The target is a regulatory helix-turn-helix protein of the LysR family from Paracidovorax cattleyae, possibly a single domain of it.

Target sequence: MASMYLPHLAYLRAVIEHGSFAAAARVCGVSQPAVSHGMRMLQARFDAPLLVREGRRRVPTELALRVAAESRPLAEGIEALVPGGQGRHPAAPGCCAPA

Starting binder sequence: SENESPAEALFRMMRRMMREIKGNVLKLNKRTKNPETREENLKVFKFLMEMFEEDLKEFQKQFEKKKNKEKEKKQ

Structure prediction before any mutation:
């Protein structure tokens, strides 16, 4: 119901890993507007850009890379501890895998 | 109490993971020589902890709201 930062952090990791909002949406099982909204919310919370335009592409900033790296253990821990929550598929390697 | 609610279990799980992230950041900073990078690691850690506390507060508000609705229906 209420917006939470934890899903938005997962979307950020997926954008970094998969290189686009569309790919991140597919692996996270959400709509592309949901990924875009999460990125706006995180950027507002950090009061700093997480993605910047380089030419026609969006690339992660150093801050975004650090946030993604530091937040990874939390996402893995929560998914492992939620019994029968969102099913077994959110832990698929594509959503949170590094490079 | 030995019988914790689902909300208490989530809070305990979140605090454990916050301690794990803190430990990992401290280990990282031990091998990081650049002081600007060490400061950036700590800033990100602080933001993550604040965001998780905000998420826990929001969860607690929804739990209290749900409890009050159940009371009203039974009255």
């Amino acid at each position: 119901m209420a917006s939470m930062y934890l899903p938005h952090l997962a979307y950020l990791r997926a954008v970094i890993e998969h290189g686009s909002f569309a790919a991140a949406a597919r692996v996270c099982g959400v709509s592309q507007p949901a990924v875009s909204h999460g990125m706006r919310m995180l950027q507002a919370r950090f009061d700093a850009p997480l993605l910047v335009r380089e030419g026609r592409r969006r690339v992660p900033t150093e801050l975004a890379l650090r946030v993604a790296a530091e937040s990874r253990p939390l996402a893995e821990g929560i998914e492992a501890l939620v019994p029968g929550g969102q099913g077994r598929h959110p832990a698929a390697p594509g959503c949170c895998a590094p490079a | 109490s030995e019988n914790e609610s689902p909300a208490e279990a989530l809070f305990r799980m979140m605090r454990r993971m916050m301690r794990e992230i803190k430990g990992n950041v401290l280990k990282l900073n031990k091998r990081t020589k650049n002081p600007e990078t060490r400061e950036e690691n700590l800033k990100v850690f602080k933001f993550l902890m604040e965001m998780f506390e905000e998420d826990l507060k929001e969860f607690q508000k929804q739990f209290e709201k749900k409890k009050n609705k159940e009371k009203e229906k039974k009255q």

All structures and outcomes here are computed predictions, and none has been confirmed by experiment.

Round 1 mutates the binder's isoleucine 21 to valine and methionine 51 to lysine, which greatly weakens predicted affinity. In the starting design, Ile21 on the first helix rests against the target's Pro73 and Leu74, while Met51 on the second lies against its Tyr5, Arg45 and Phe46. The variant cannot be placed reliably on the target. A shorter side chain may leave a gap, and lysine may be unwelcome beside Arg45, but either mutation could be responsible. The starting sequence remains the working design.

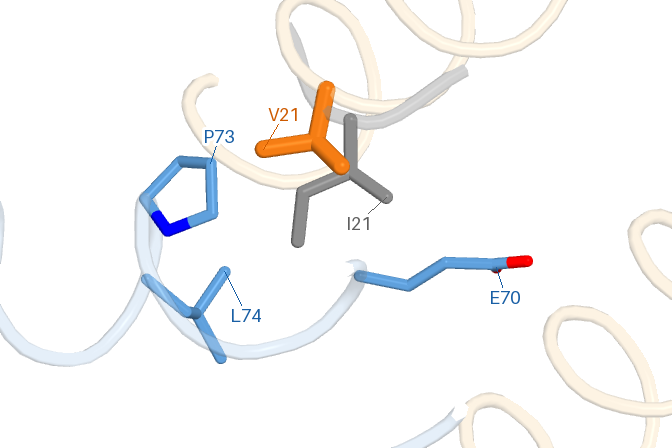
Isoleucine 21 to valine, laid onto the earlier pose near the target's Glu70, Pro73 and Leu74, with the old side chain gray, the new one orange and target residues blue. Throughout, dashed lines are the polar contacts of just the one model drawn; some don't hold up in repeat predictions, and the text doesn't count them.

Round 2 takes isoleucine 21 to aspartate and glutamate 50 to isoleucine. Predicted binding afterwards is much weaker, again without a dependable pose, and both are dropped. Aspartate brings a charge to the position facing the target's nonpolar Pro73 and Leu74, and isoleucine cannot make Glu50's salt bridge to the target's Arg45.

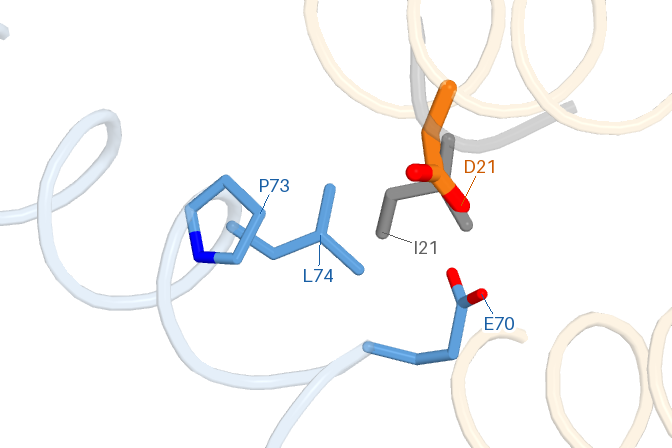
Isoleucine 21 to aspartate, with the target's Glu70, Pro73 and Leu74.

Round 3 changes alanine 7 to methionine and phenylalanine 47 to valine. The binder's modelled hold on the target is tighter, and both enter the working design. Position 7 has no consistent target contact either way. Phe47 touches the target's Phe46, whereas Val47 touches both Phe46 and Arg45. The compact side chain may fit this spot more easily, though its effect is not isolated.

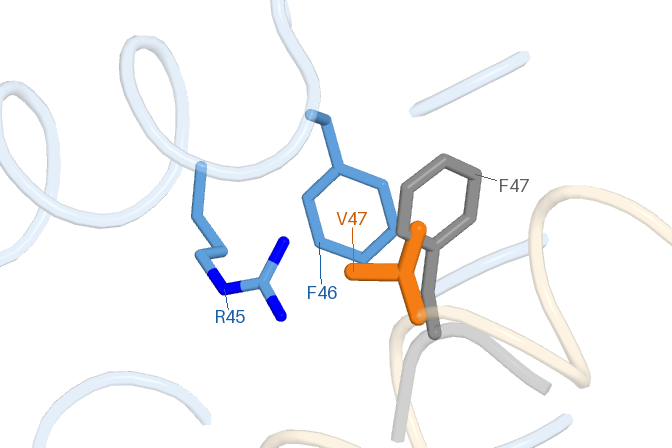
Phenylalanine 47 to valine, with the target's Arg45 and Phe46.

Round 4 combines glutamate 36 to lysine with phenylalanine 52 to alanine. The variant's predicted affinity increases, and it becomes the working design. Position 36 stays clear of the target. Phe52 lies against the target's Leu6 and Leu74, but Ala52 only grazes Leu74, and the binder's Met14 loses the target's Ile78. These losses do not explain the gain, but the large ring is evidently dispensable.

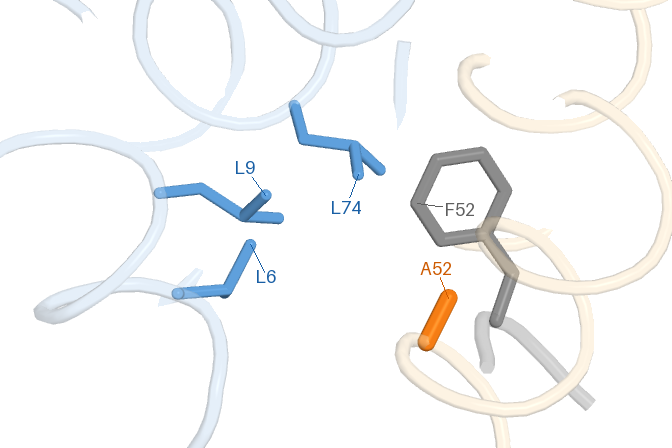
Phenylalanine 52 to alanine, with the target's Leu6, Leu9 and Leu74.

Round 5 is phenylalanine 11 to leucine, which is expected to bind about as well as the working design. Neither side chain, on the binder's first helix, makes lasting contact with the target. The mutation is not kept.

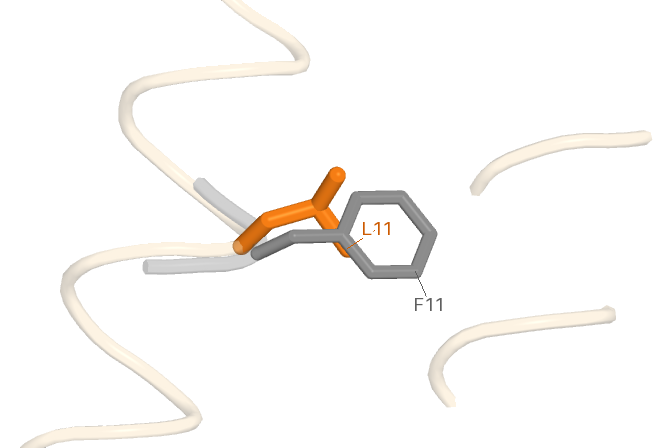
Phenylalanine 11 to leucine, with no target residue close enough to draw.

Round 6 pairs isoleucine 21 to aspartate with valine 44 to isoleucine, which sharply lowers predicted affinity. Asp21 loses the target's Leu74 and only brushes Pro73. On the second helix, Ile44 keeps Val44's contacts with the target's Arg66, Val67 and Glu70 but trades Phe46 for Leu63. The binder shifts, with its Glu20 leaving Pro73 and its Val25 and Phe45 leaving Glu70. Both mutations are rejected. Every variant replacing Ile21 has fared badly, which suggests its nonpolar bulk matters, although it never changes alone.

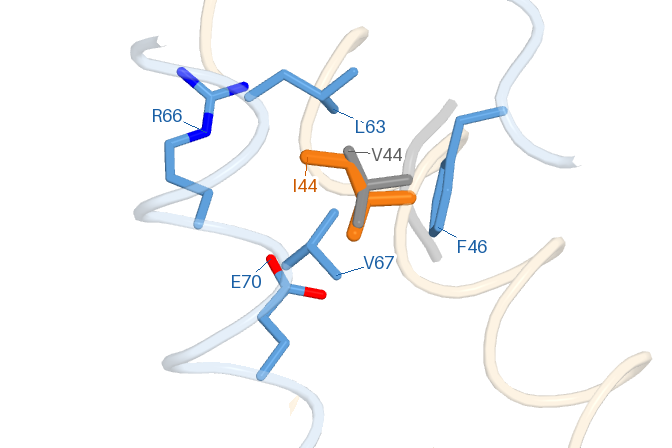
Valine 44 to isoleucine, with the target's Phe46, Leu63, Arg66, Val67 and Glu70.

In round 7, computed binding after arginine 12 to lysine is about the same. The swap preserves a positive charge on the first helix, and neither residue engages the target. The working design keeps Arg12.

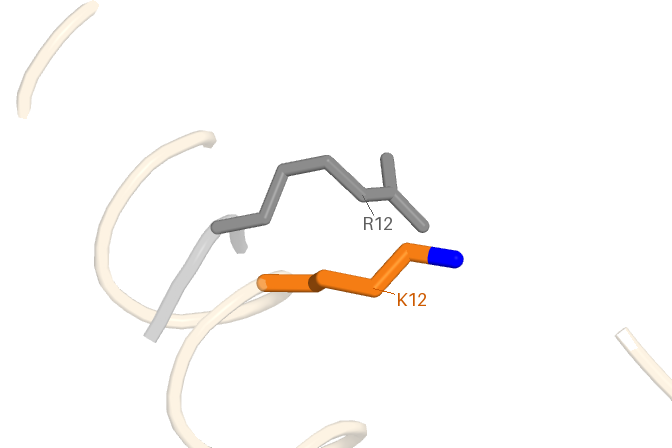
Arginine 12 to lysine, with no target residue near enough to show.

Round 8 changes glutamate 50 to lysine, and the modelled hold is neither clearly tighter nor looser. The salt bridge to the target's Arg45 dwindles to a glancing contact, and the binder's Met51 loses the target's Leu42. Since even a charge reversal is tolerated, this bridge probably contributes little. Glu50 stays.

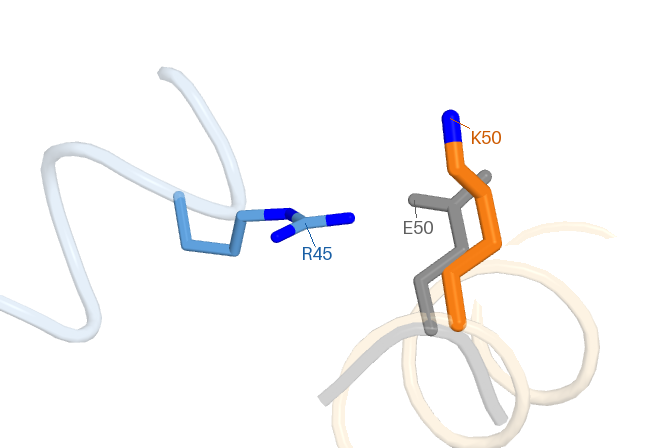
Glutamate 50 to lysine, with the target's Arg45.

Round 9 tries arginine 12 to methionine and threonine 37 to tyrosine. The variant's predicted affinity decreases steeply, and it is discarded. Position 12 still has no target contact, and Tyr37 loses Thr37's faint touch on the target's Arg66. The binder's Val44 also loses the target's Phe46 and Arg66, and its Val25 loses Glu70. The bulky ring may disturb how this end of the binder sits, though an indirect effect of Met12 is possible.

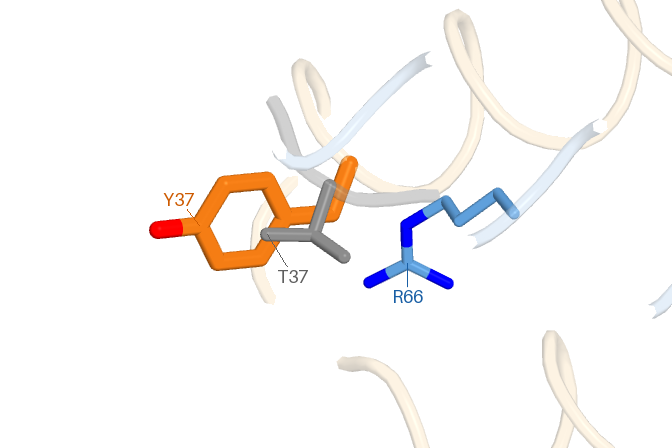
Threonine 37 to tyrosine, with the target's Arg66.

Round 10 is glutamate 40 to glutamine, which is predicted to bind better than the working design and is carried forward. Glu40 by now only skims the target's Arg66, while Gln40 settles against its Leu63. The binder's Leu28 reaches Arg66, and its Lys43 gains a hydrogen bond to the target's Phe46 backbone. In exchange, its Asn41 and Phe45 lose hydrogen bonds to Arg66 and Glu70, and its Val44 leaves Phe46. A neutral amide is plausibly easier to place beside a leucine than a charged carboxylate.

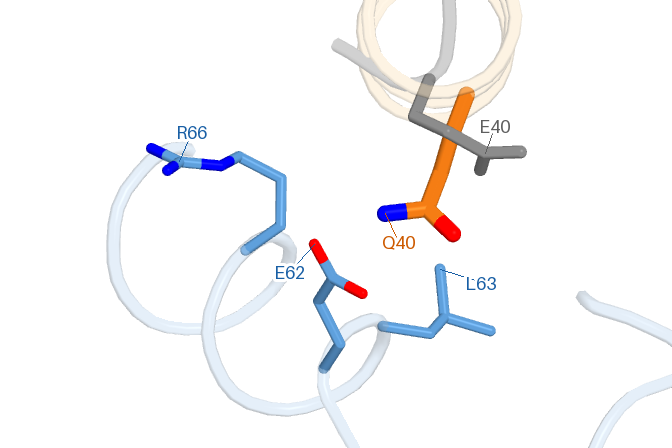
Glutamate 40 to glutamine, with the target's Glu62, Leu63 and Arg66.

Round 11 makes proline 6 to arginine and valine 25 to methionine, which weakens predicted affinity. Position 6 is off the interface in both forms. Val25 leans on the target's Glu70, and Met25 loses that contact, although the binder's Met14 gains one with the target's Leu6. A short, branched residue may suit position 25 better than a long, flexible one. Neither mutation is kept.

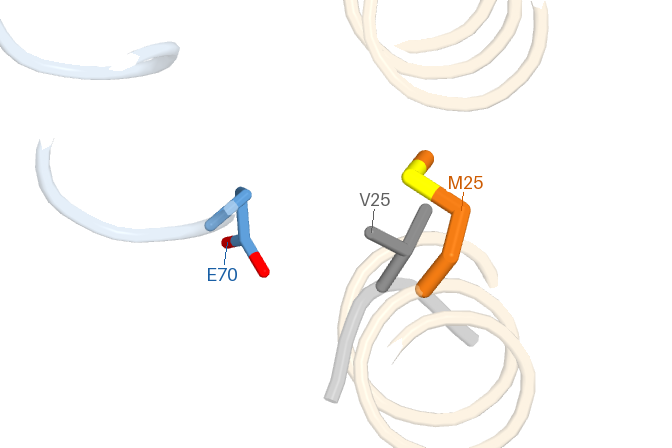
Valine 25 to methionine, with the target's Glu70.

Round 12 takes glutamate 50 to glycine and methionine 51 to leucine. Modelled binding afterwards is weaker, so the working design stands. Gly50 gives up the bridge to the target's Arg45. Leu51 retains the target's Tyr5 and Arg45 but misses Leu42 and Phe46, which Met51 reaches. Round 8 makes the bridge an unlikely sole cause, pointing instead to methionine's lost reach or to glycine loosening the helix.

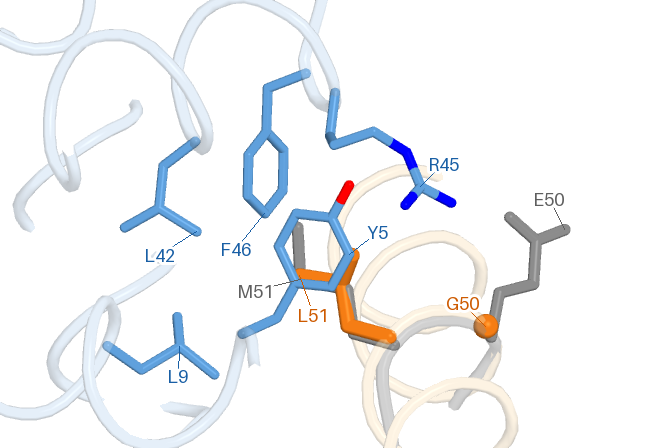
Methionine 51 to leucine and glutamate 50 to glycine, with the target's Tyr5, Leu9, Leu42, Arg45 and Phe46.

Round 13 changes methionine 17 to arginine and aspartate 55 to methionine. The predicted hold is far looser, and both are dropped. Asp55 hydrogen-bonds to the backbone of the target's Tyr5 and Leu6, at the start of a helix, where a carboxylate can cap free amide groups. Met55 touches the target's Ala2, Tyr5, Leu6 and Ile78 but cannot supply those bonds. Arg17 gains a hydrogen bond to the target's Pro73 backbone, yet the binder's Ile21 comes away from Pro73 and Leu74. Either the lost cap or that displacement could account for the decline.

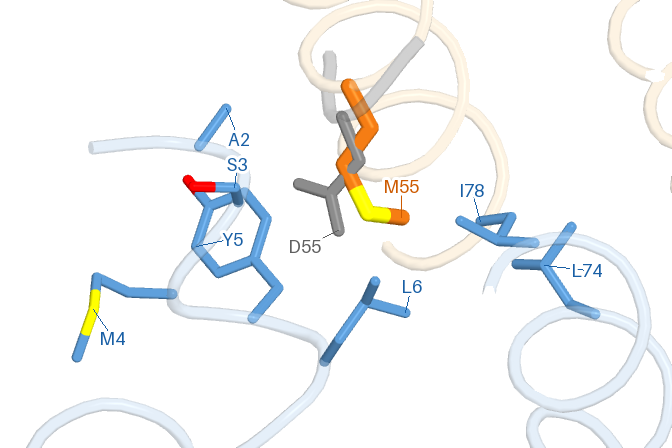
Aspartate 55 to methionine, with the target's Ala2, Ser3, Met4, Tyr5, Leu6, Leu74 and Ile78.

Round 14 combines leucine 48 to phenylalanine with glutamate 50 to serine. The variant's computed affinity falls a long way, no credible pose emerges, and it is set aside. Leu48 nestles among the target's Leu9, Glu70 and Ser71, where a ring may not fit. Serine cannot form the salt bridge to the target's Arg45, but lysine's tolerance at position 50 makes Phe48 the likelier cause.

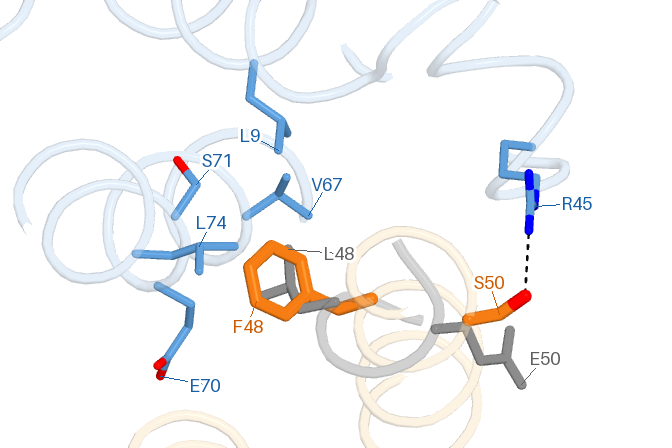
Leucine 48 to phenylalanine and glutamate 50 to serine, with the target's Leu9, Arg45, Val67, Glu70, Ser71 and Leu74.

Round 15 brings methionine 17 to leucine and leucine 56 to isoleucine. The pair is expected to bind better than the working design, and both are adopted. Leu17 keeps Met17's contacts with the target's Pro73 and Leu74 while giving up Glu76 and Gly77. Position 56 has no regular target contact before or after. Leucine may sit more snugly on this nonpolar patch, but the contacts alone do not explain the gain.

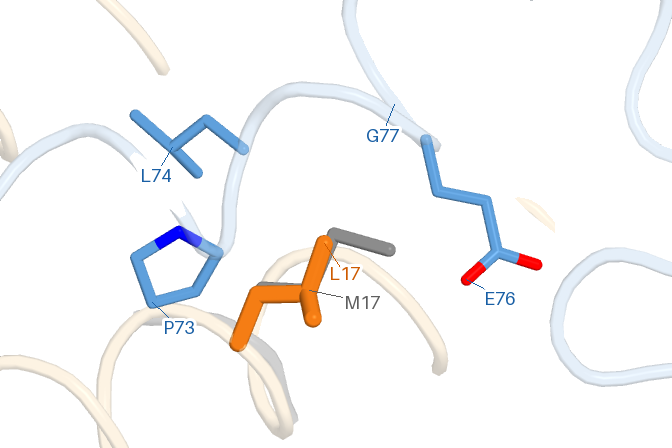
Methionine 17 to leucine, with the target's Pro73, Leu74, Glu76 and Gly77.

Round 16 mutates lysine 43 to leucine and glutamate 54 to alanine, which greatly weakens predicted affinity. Leu43 loses Lys43's hydrogen bond to the target's Phe46 backbone and scarcely meets that residue. Ala54 touches the target's Tyr5 but forfeits Glu54's salt bridge to Arg45. At least one of these polar links probably matters, and both mutations are rejected.

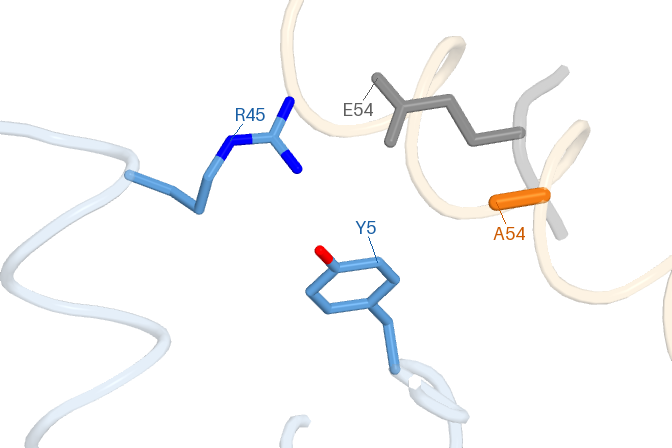
Glutamate 54 to alanine, with the target's Tyr5 and Arg45.

The best design comes from round 15 and carries Met7, Leu17, Lys36, Gln40, Val47, Ala52 and Ile56. It has a confidently modelled interface and is predicted to bind far better than the start.

Final binder sequence: SENESPMEALFRMMRRLMREIKGNVLKLNKRTKNPKTREQNLKVFKVLMEMAEEDIKEFQKQFEKKKNKEKEKKQ

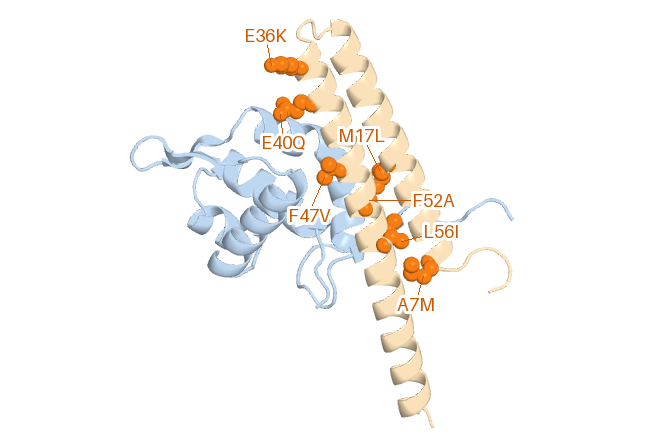
The final complex, with the target pale blue, the binder pale orange and side chains that differ from the start as orange spheres.

The predictions favor a binder that meets this target with moderately sized nonpolar side chains along both helices. On the first, Leu17 and Ile21 cover the target's Pro73 and Leu74, and Val25 meets its Glu70. On the second, Val44 lies against the target's Arg66, Val67 and Glu70, Leu48 fits beside its Leu9 and Ser71, and flexible Met51 spans its Tyr5, Leu42, Arg45 and Phe46. Small residues serve at binder positions 47 and 52.

The favored polar residues are neutral Gln40 beside the target's Leu63, Lys43 bonding to its Phe46 backbone, Glu54 pairing with its Arg45, and Asp55 bonding to its Tyr5 and Leu6 backbone. The salt bridge from the binder's Glu50 appears optional.

The predictions argue against charge at binder positions 17, 21 and 51, shortening Ile21, larger side chains at 25, 37 and 48, and nonpolar replacements at 43, 54 and 55. These warnings all come from paired mutations, so each is an inference about the individual position.